Substitutions in a minibinder designed against a Maricaulis DUF6265 domain-containing protein

The starting design was a 70-residue minibinder, modelled with three strands and one helix against the strands and adjoining loops of its target, a DUF6265 domain-containing protein from Maricaulis. All structures and changes in binding were predicted by computation, and none was measured in the laboratory.

Target sequence: MTYAILALALMVQSAEAEPVDAGILEQLAWMEGCWRADGFAGEMSECWMRTQSGELVGAFQYSAQGTLQFTEMLMIGTNAEGEFGYHVKHFNRDFTGWESQNEQVTFDYRQISETRIEFRGLVLEFDGPHAFTARLDMRQRDGSLTTEVFEFSRISP

Starting design: MKTKEELFEELKSAKSAEEAFEAVDEYEEANPDSDDDDKVLAIYYMMGPNGSTILLVIFNDGEVVPSYLP

This is the structural model for those sequences.
Amino acid sequence: MTYAILALALMVQSAEAEPVDAGILEQLAWMEGCWRADGFAGEMSECWMRTQSGELVGAFQYSAQGTLQFTEMLMIGTNAEGEFGYHVKHFNRDFTGWESQNEQVTFDYRQISETRIEFRGLVLEFDGPHAFTARLDMRQRDGSLTTEVFEFSRISP
Amino acid sequence: MKTKEELFEELKSAKSAEEAFEAVDEYEEANPDSDDDDKVLAIYYMMGPNGSTILLVIFNDGEVVPSYLP
């Protein structure tokens, strides 16, 4: 059963993969592993792994005052609607989701360079094998955009 | 007087950004001398699915309260 399920999933994913997306995902090999940053008077960490078809999937946590506040399930890849991007679902501690069951937040892919990938409203920049910076555009109360900067450091195995 | 817990409940049930902002304003007006930990650090919007908005109120102690705004 395990081999049959895996083989079927691989066939479906391979049929839907685009060469451009695969090349972009290969350039993000530096993201694999676990990372930590401070932000919003708390701390966050996330871990990324690679699927057999090349997507990056991850889990994120944010904690403050020693208490977990929320988690995220993450994917960089093409979702079921055919959108290539950075996809997020958020969960409270009791695993109730912020988004509806069949929905997610998507930062659409825009472009990639040697050290940087840009999504609409989110930029990830490689700062060497042990650091990256995430720049997240957020709209403030007065309607203005601000960019929150999170400096991630690799958590050593 | 409005407590932080009462604000959290109002934010969870808010149906518009205007309702969320009003709730925060009333909380801050009612608590001008609150401890720094109980003050609002930031209010941000993030894009939600299908044209919705997720509004985040972040406190100086790091607590985050989302509002799902259809």

On strand 1 of the binder, Y45 formed a backbone-to-backbone hydrogen bond with target R139, while Y44 lay among target F40, M138, Q140, T146 and E148. Binder F21 and I43 rested against target R141, which formed a salt bridge with D25 of binder helix 2. Strands 2 and 3 met a largely aromatic surface made up of target F40, Y62, F70 and W98. Each mutant was compared with the parent sequence, meaning the best design at that point, initially the starting design.

1. Grafting N60→M onto the parent sequence left its predicted grip on the target about the same. In the loop between binder strands 2 and 3, asparagine only grazed target A41, and methionine did likewise. A backbone hydrogen bond appeared between binder V64 and target Q69 without evident benefit. The substitution was not kept.

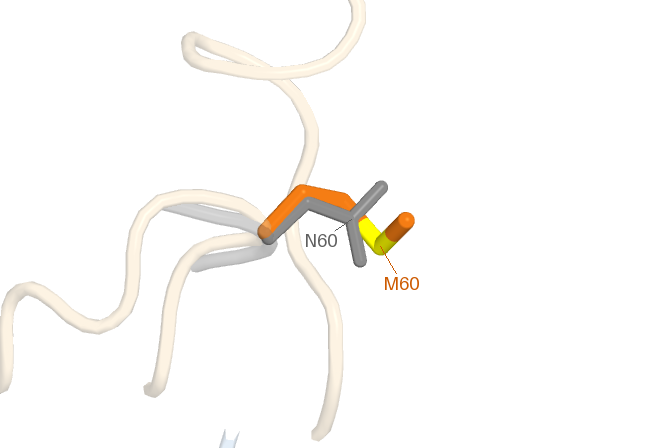
Binder substitution N60→M, with the old side chain in gray and the new one in orange; target residues, blue in the close-ups, are too distant to be drawn here. These views use one predicted model apiece and draw its polar contacts as dashes; the text follows the consensus of the predictions, so the two can differ.

2. Carrying P66→T, the binder was predicted to bind worse than the parent sequence. Both proline and threonine at this strand 3 position lay against target W98, and the mutant added the hydrogen bond from binder V64 to target Q69, so the contacts did not explain the loss. Proline was retained.

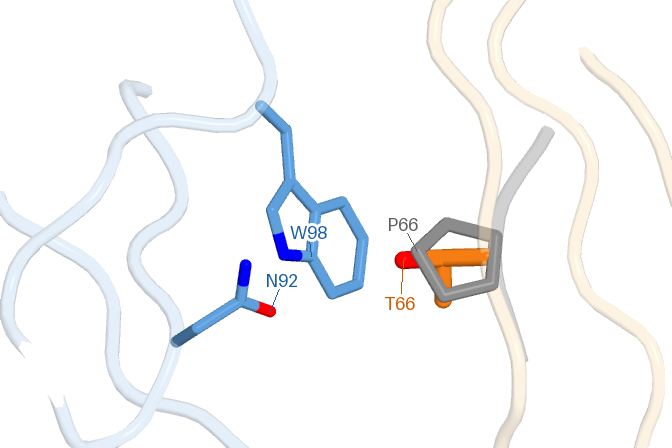
Binder substitution P66→T, with target N92 and W98.

3. In terms of predicted binding, G62→S made the binder far inferior to the parent sequence. The glycine, in strand 3, had hydrogen-bonded through its backbone to target Y62, whereas the mutant could not be placed reliably on the target. Glycine fits tight spaces and adopts backbone angles unfavorable to other residues, and either property may have mattered here. Serine was discarded.

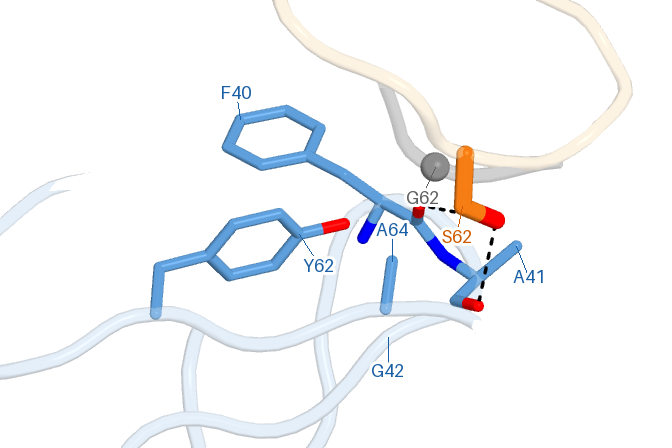
Binder substitution G62→S, with target F40, A41, G42, Y62 and A64.

4. Introducing P66→I into the parent sequence loosened its modelled grip on the target. Proline had rested on target W98, but the mutant's position was too uncertain for contacts to be assigned. Since isoleucine is nonpolar, the earlier loss with threonine was probably not due to polarity alone. The parent sequence stayed as it was.

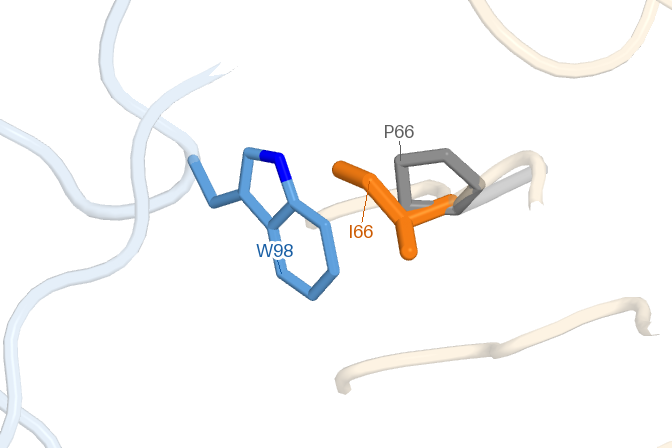
Binder substitution P66→I, with target W98.

5. With Y44→A, the binder was expected to bind worse than the parent sequence. The strand 1 tyrosine had touched target F40, M138, Q140, T146 and E148 and hydrogen-bonded to the last of these, while alanine reached only M138. Binder Y45 also lost contact with target Q140. A new salt bridge between binder E28 and target R141 apparently could not make up for these losses, and the mutant was dropped.

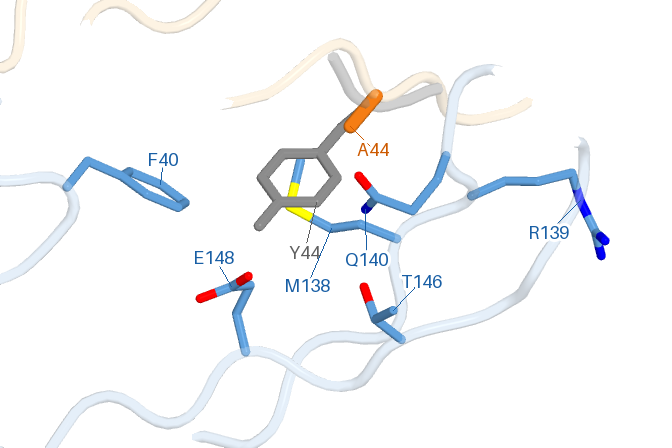
Binder substitution Y44→A, with target F40, M138, Q140, T146 and E148.

6. For binding the target, Y45→W was predicted to leave the binder on par with the parent sequence. Tryptophan kept the backbone pairing and packing with target R139, and exchanged packing against target Q140 for a hydrogen bond to its backbone. Binder E28 gained the salt bridge to target R141, and binder V64 the hydrogen bond to target Q69. The backbone pairing, available to either aromatic residue, may have been the main contribution of this strand 1 position. Tyrosine was kept.

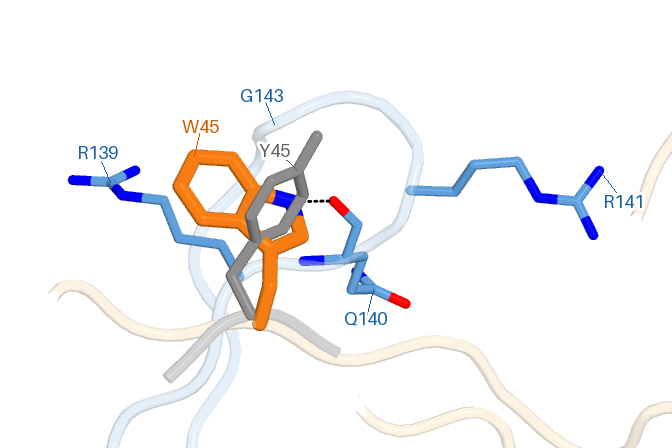
Binder substitution Y45→W, with target R139, Q140, R141 and G143.

7. Grafting Y44→D onto the parent sequence greatly loosened its predicted grip. The broad contacts of tyrosine gave way to a model with no dependable binding arrangement. Aspartate is short and negatively charged, so it probably covered target M138 poorly and was repelled by target E148. It was not carried forward.

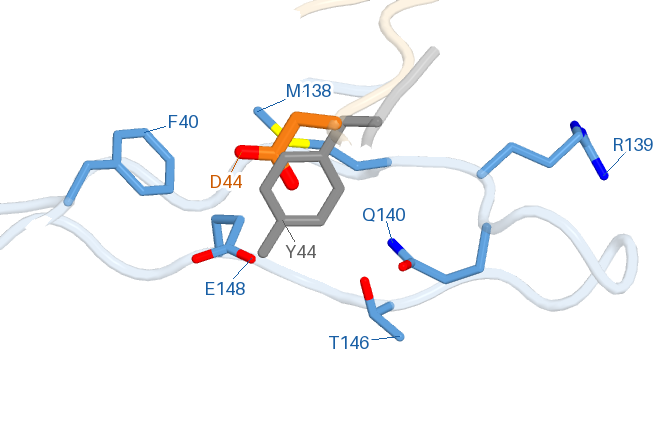
Binder substitution Y44→D, with target F40, M138, Q140, T146 and E148.

8. Carrying P66→L, the binder was computed to bind worse than the parent sequence. Whether leucine preserved the contact with target W98 could not be judged, because the complex was poorly defined. Leucine lacks the β-branching of threonine and isoleucine, so their shared outcome pointed to proline itself, perhaps its compact ring or its restraint of the backbone. Proline again stayed.

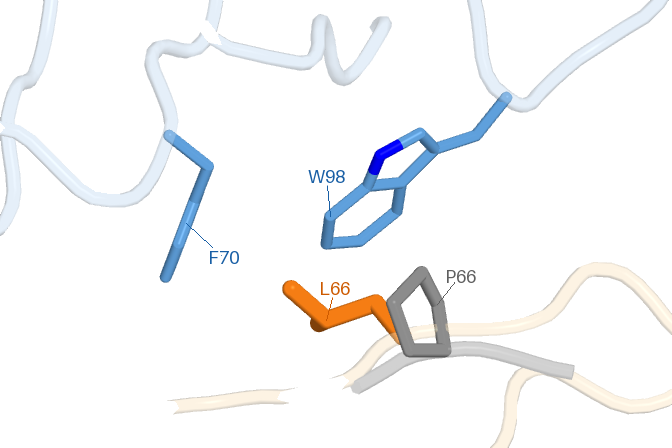
Binder substitution P66→L, with target F70 and W98.

9. In terms of modelled binding, I58→L left the binder level with the parent sequence. Both isomers leaned from strand 2 onto target F40, suggesting that this contact tolerated a change in branching. The salt bridge from binder E28 to target R141 also appeared, with no clear advantage. The substitution was not adopted.

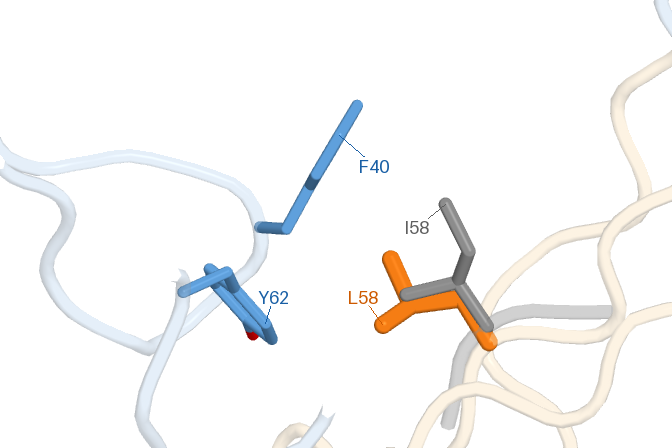
Binder substitution I58→L, with target F40 and Y62.

10. Placing I58→S in the parent sequence sharply weakened its predicted hold on the target. Isoleucine had covered target F40, whereas the serine mutant had no well-defined placement. Together with the tolerance of leucine, this suggested that the phenyl ring needed a sizeable nonpolar partner, which a small polar side chain could not supply. Isoleucine was retained.

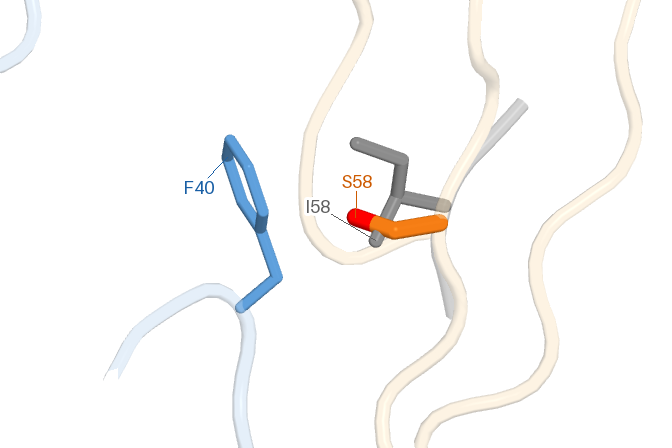
Binder substitution I58→S, with target F40.

11. Bearing G62→M, the binder was predicted to bind far worse than the parent sequence. The model was too uncertain to show whether the backbone hydrogen bond to target Y62 survived. A long nonpolar side chain had now fared much like a small polar one, supporting the inference that this position was best without any. The mutant was set aside.

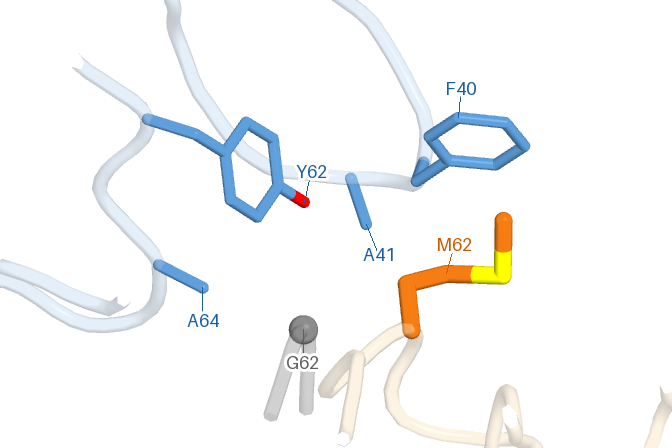
Binder substitution G62→M, with target F40, A41, Y62 and A64.

12. In expected binding, L56→P made the binder markedly inferior to the parent sequence. Leucine had extended from strand 2 to target W98, and no trustworthy complex emerged for the mutant. Proline lacks the amide hydrogen used in strand pairing, so it may have disrupted the binder's sheet as well as removing the leucine contact. It was not kept.

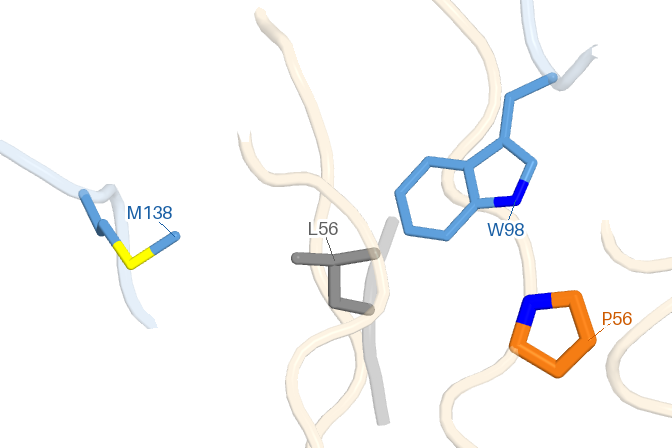
Binder substitution L56→P, laid onto the pose of the parent sequence, with target W98 and M138.

13. Grafting Y44→Q onto the parent sequence loosened its computed grip. The mutant could not be positioned with certainty, leaving the contacts of glutamine unknown. Its neutral amide could in principle hydrogen-bond to target E148 as tyrosine had, but it probably offered too little nonpolar surface to target F40 and M138. The parent sequence was unchanged.

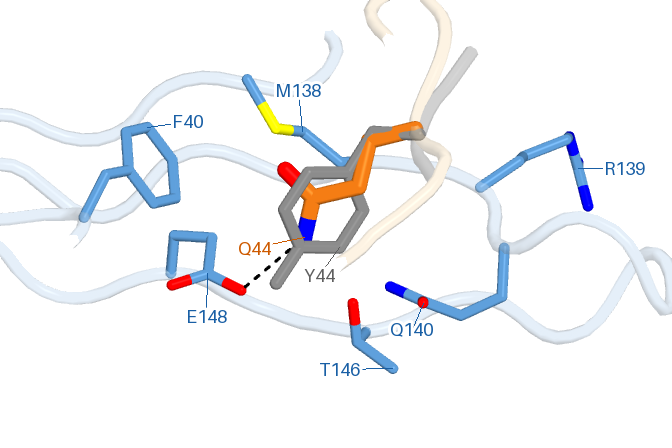
Binder substitution Y44→Q, with target F40, M138, Q140, T146 and E148.

14. Carrying Y44→L, the binder was predicted to bind better than the parent sequence. Leucine remained against target F40, M138, Q140 and E148, although it gave up the contact with T146 and the hydrogen bond to E148. Elsewhere, binder M46 now reached target F107, and binder L56 reached target M138. A nonpolar side chain smaller than tyrosine but larger than alanine may have filled the site while letting its neighbors settle closer. This mutant became the parent sequence.

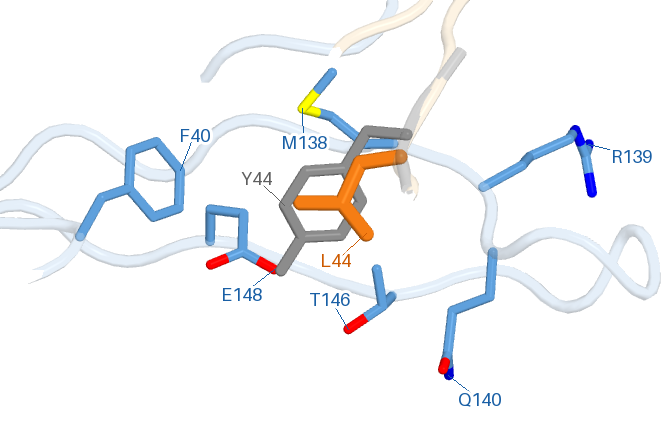
Binder substitution Y44→L, with target F40, M138, Q140, T146 and E148.

15. In terms of predicted binding, L44→K made the binder far superior to the parent sequence. Lysine no longer touched target F40 or Q140, but it stayed against M138 and formed a salt bridge with E148. Its hydrocarbon stem and positive tip plausibly suited a methionine beside a glutamate, consistent with the poorer results for neutral glutamine and especially acidic aspartate. The hydrogen bond from binder V64 to target Q69 also appeared, though it had accompanied no improvement in earlier mutants. The K44 mutant became the parent sequence.

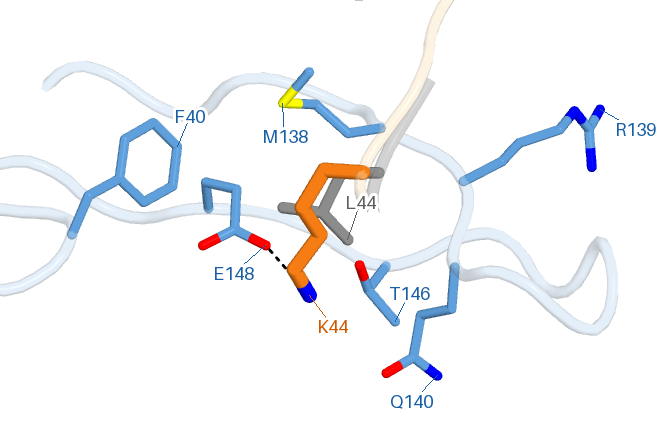
Binder substitution L44→K, with target F40, M138, Q140, T146 and E148.

16. Adding L56→M to the parent sequence left its modelled grip essentially unchanged. In this background leucine touched only target W98, while methionine also reached F40 and M138. Binder E28 formed the salt bridge with target R141, binder Y45 hydrogen-bonded to the backbone of target Q140, and binder I54 met target V105. Why these additions brought no clear gain was not apparent. Leucine was retained.

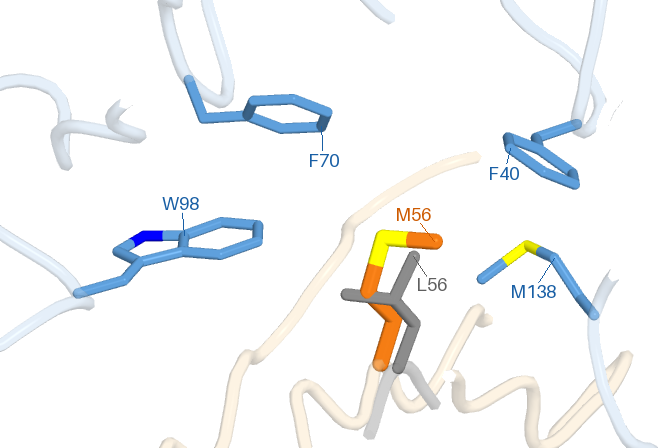
Binder substitution L56→M, with target F40, F70, W98 and M138.

The best design overall was mutant 15, which differed from the starting design only by Y44→K, reached by way of leucine. It was predicted to bind far better than the starting design, and its interface was modelled with confidence.

Final design: MKTKEELFEELKSAKSAEEAFEAVDEYEEANPDSDDDDKVLAIKYMMGPNGSTILLVIFNDGEVVPSYLP

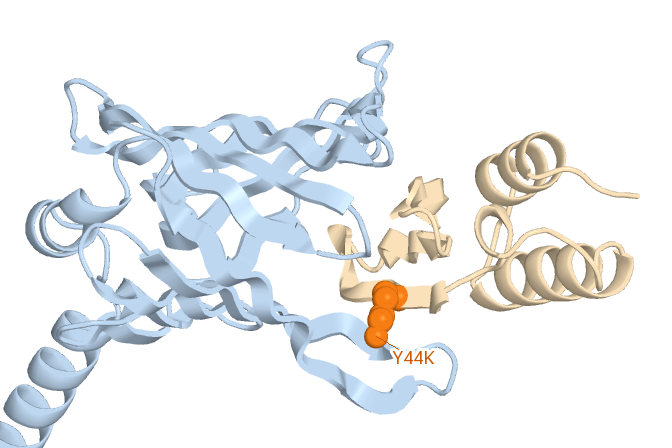
The whole final complex, with the target in pale blue, the binder in pale orange and the substituted side chain, K44, as orange spheres.

For this target, the predictions favored a long, positively charged side chain at binder position 44, with lysine lying along target M138 and pairing with E148. Leucine was next best, whereas alanine, glutamine and above all aspartate were disfavored. Along the target's aromatic surface, they favored isoleucine or leucine at binder position 58 against F40, leucine or methionine at 56 and proline at 66 against W98, and glycine at 62 beside Y62. Either tyrosine or tryptophan at 45 supported the backbone pairing with target R139. Binder F21, D25 and I43 still surrounded target R141 in the final model, but their importance was not tested. The other changes to avoid, according to the predictions, were adding a side chain at 62, placing a small polar residue at 58, introducing proline at 56 and replacing it at 66.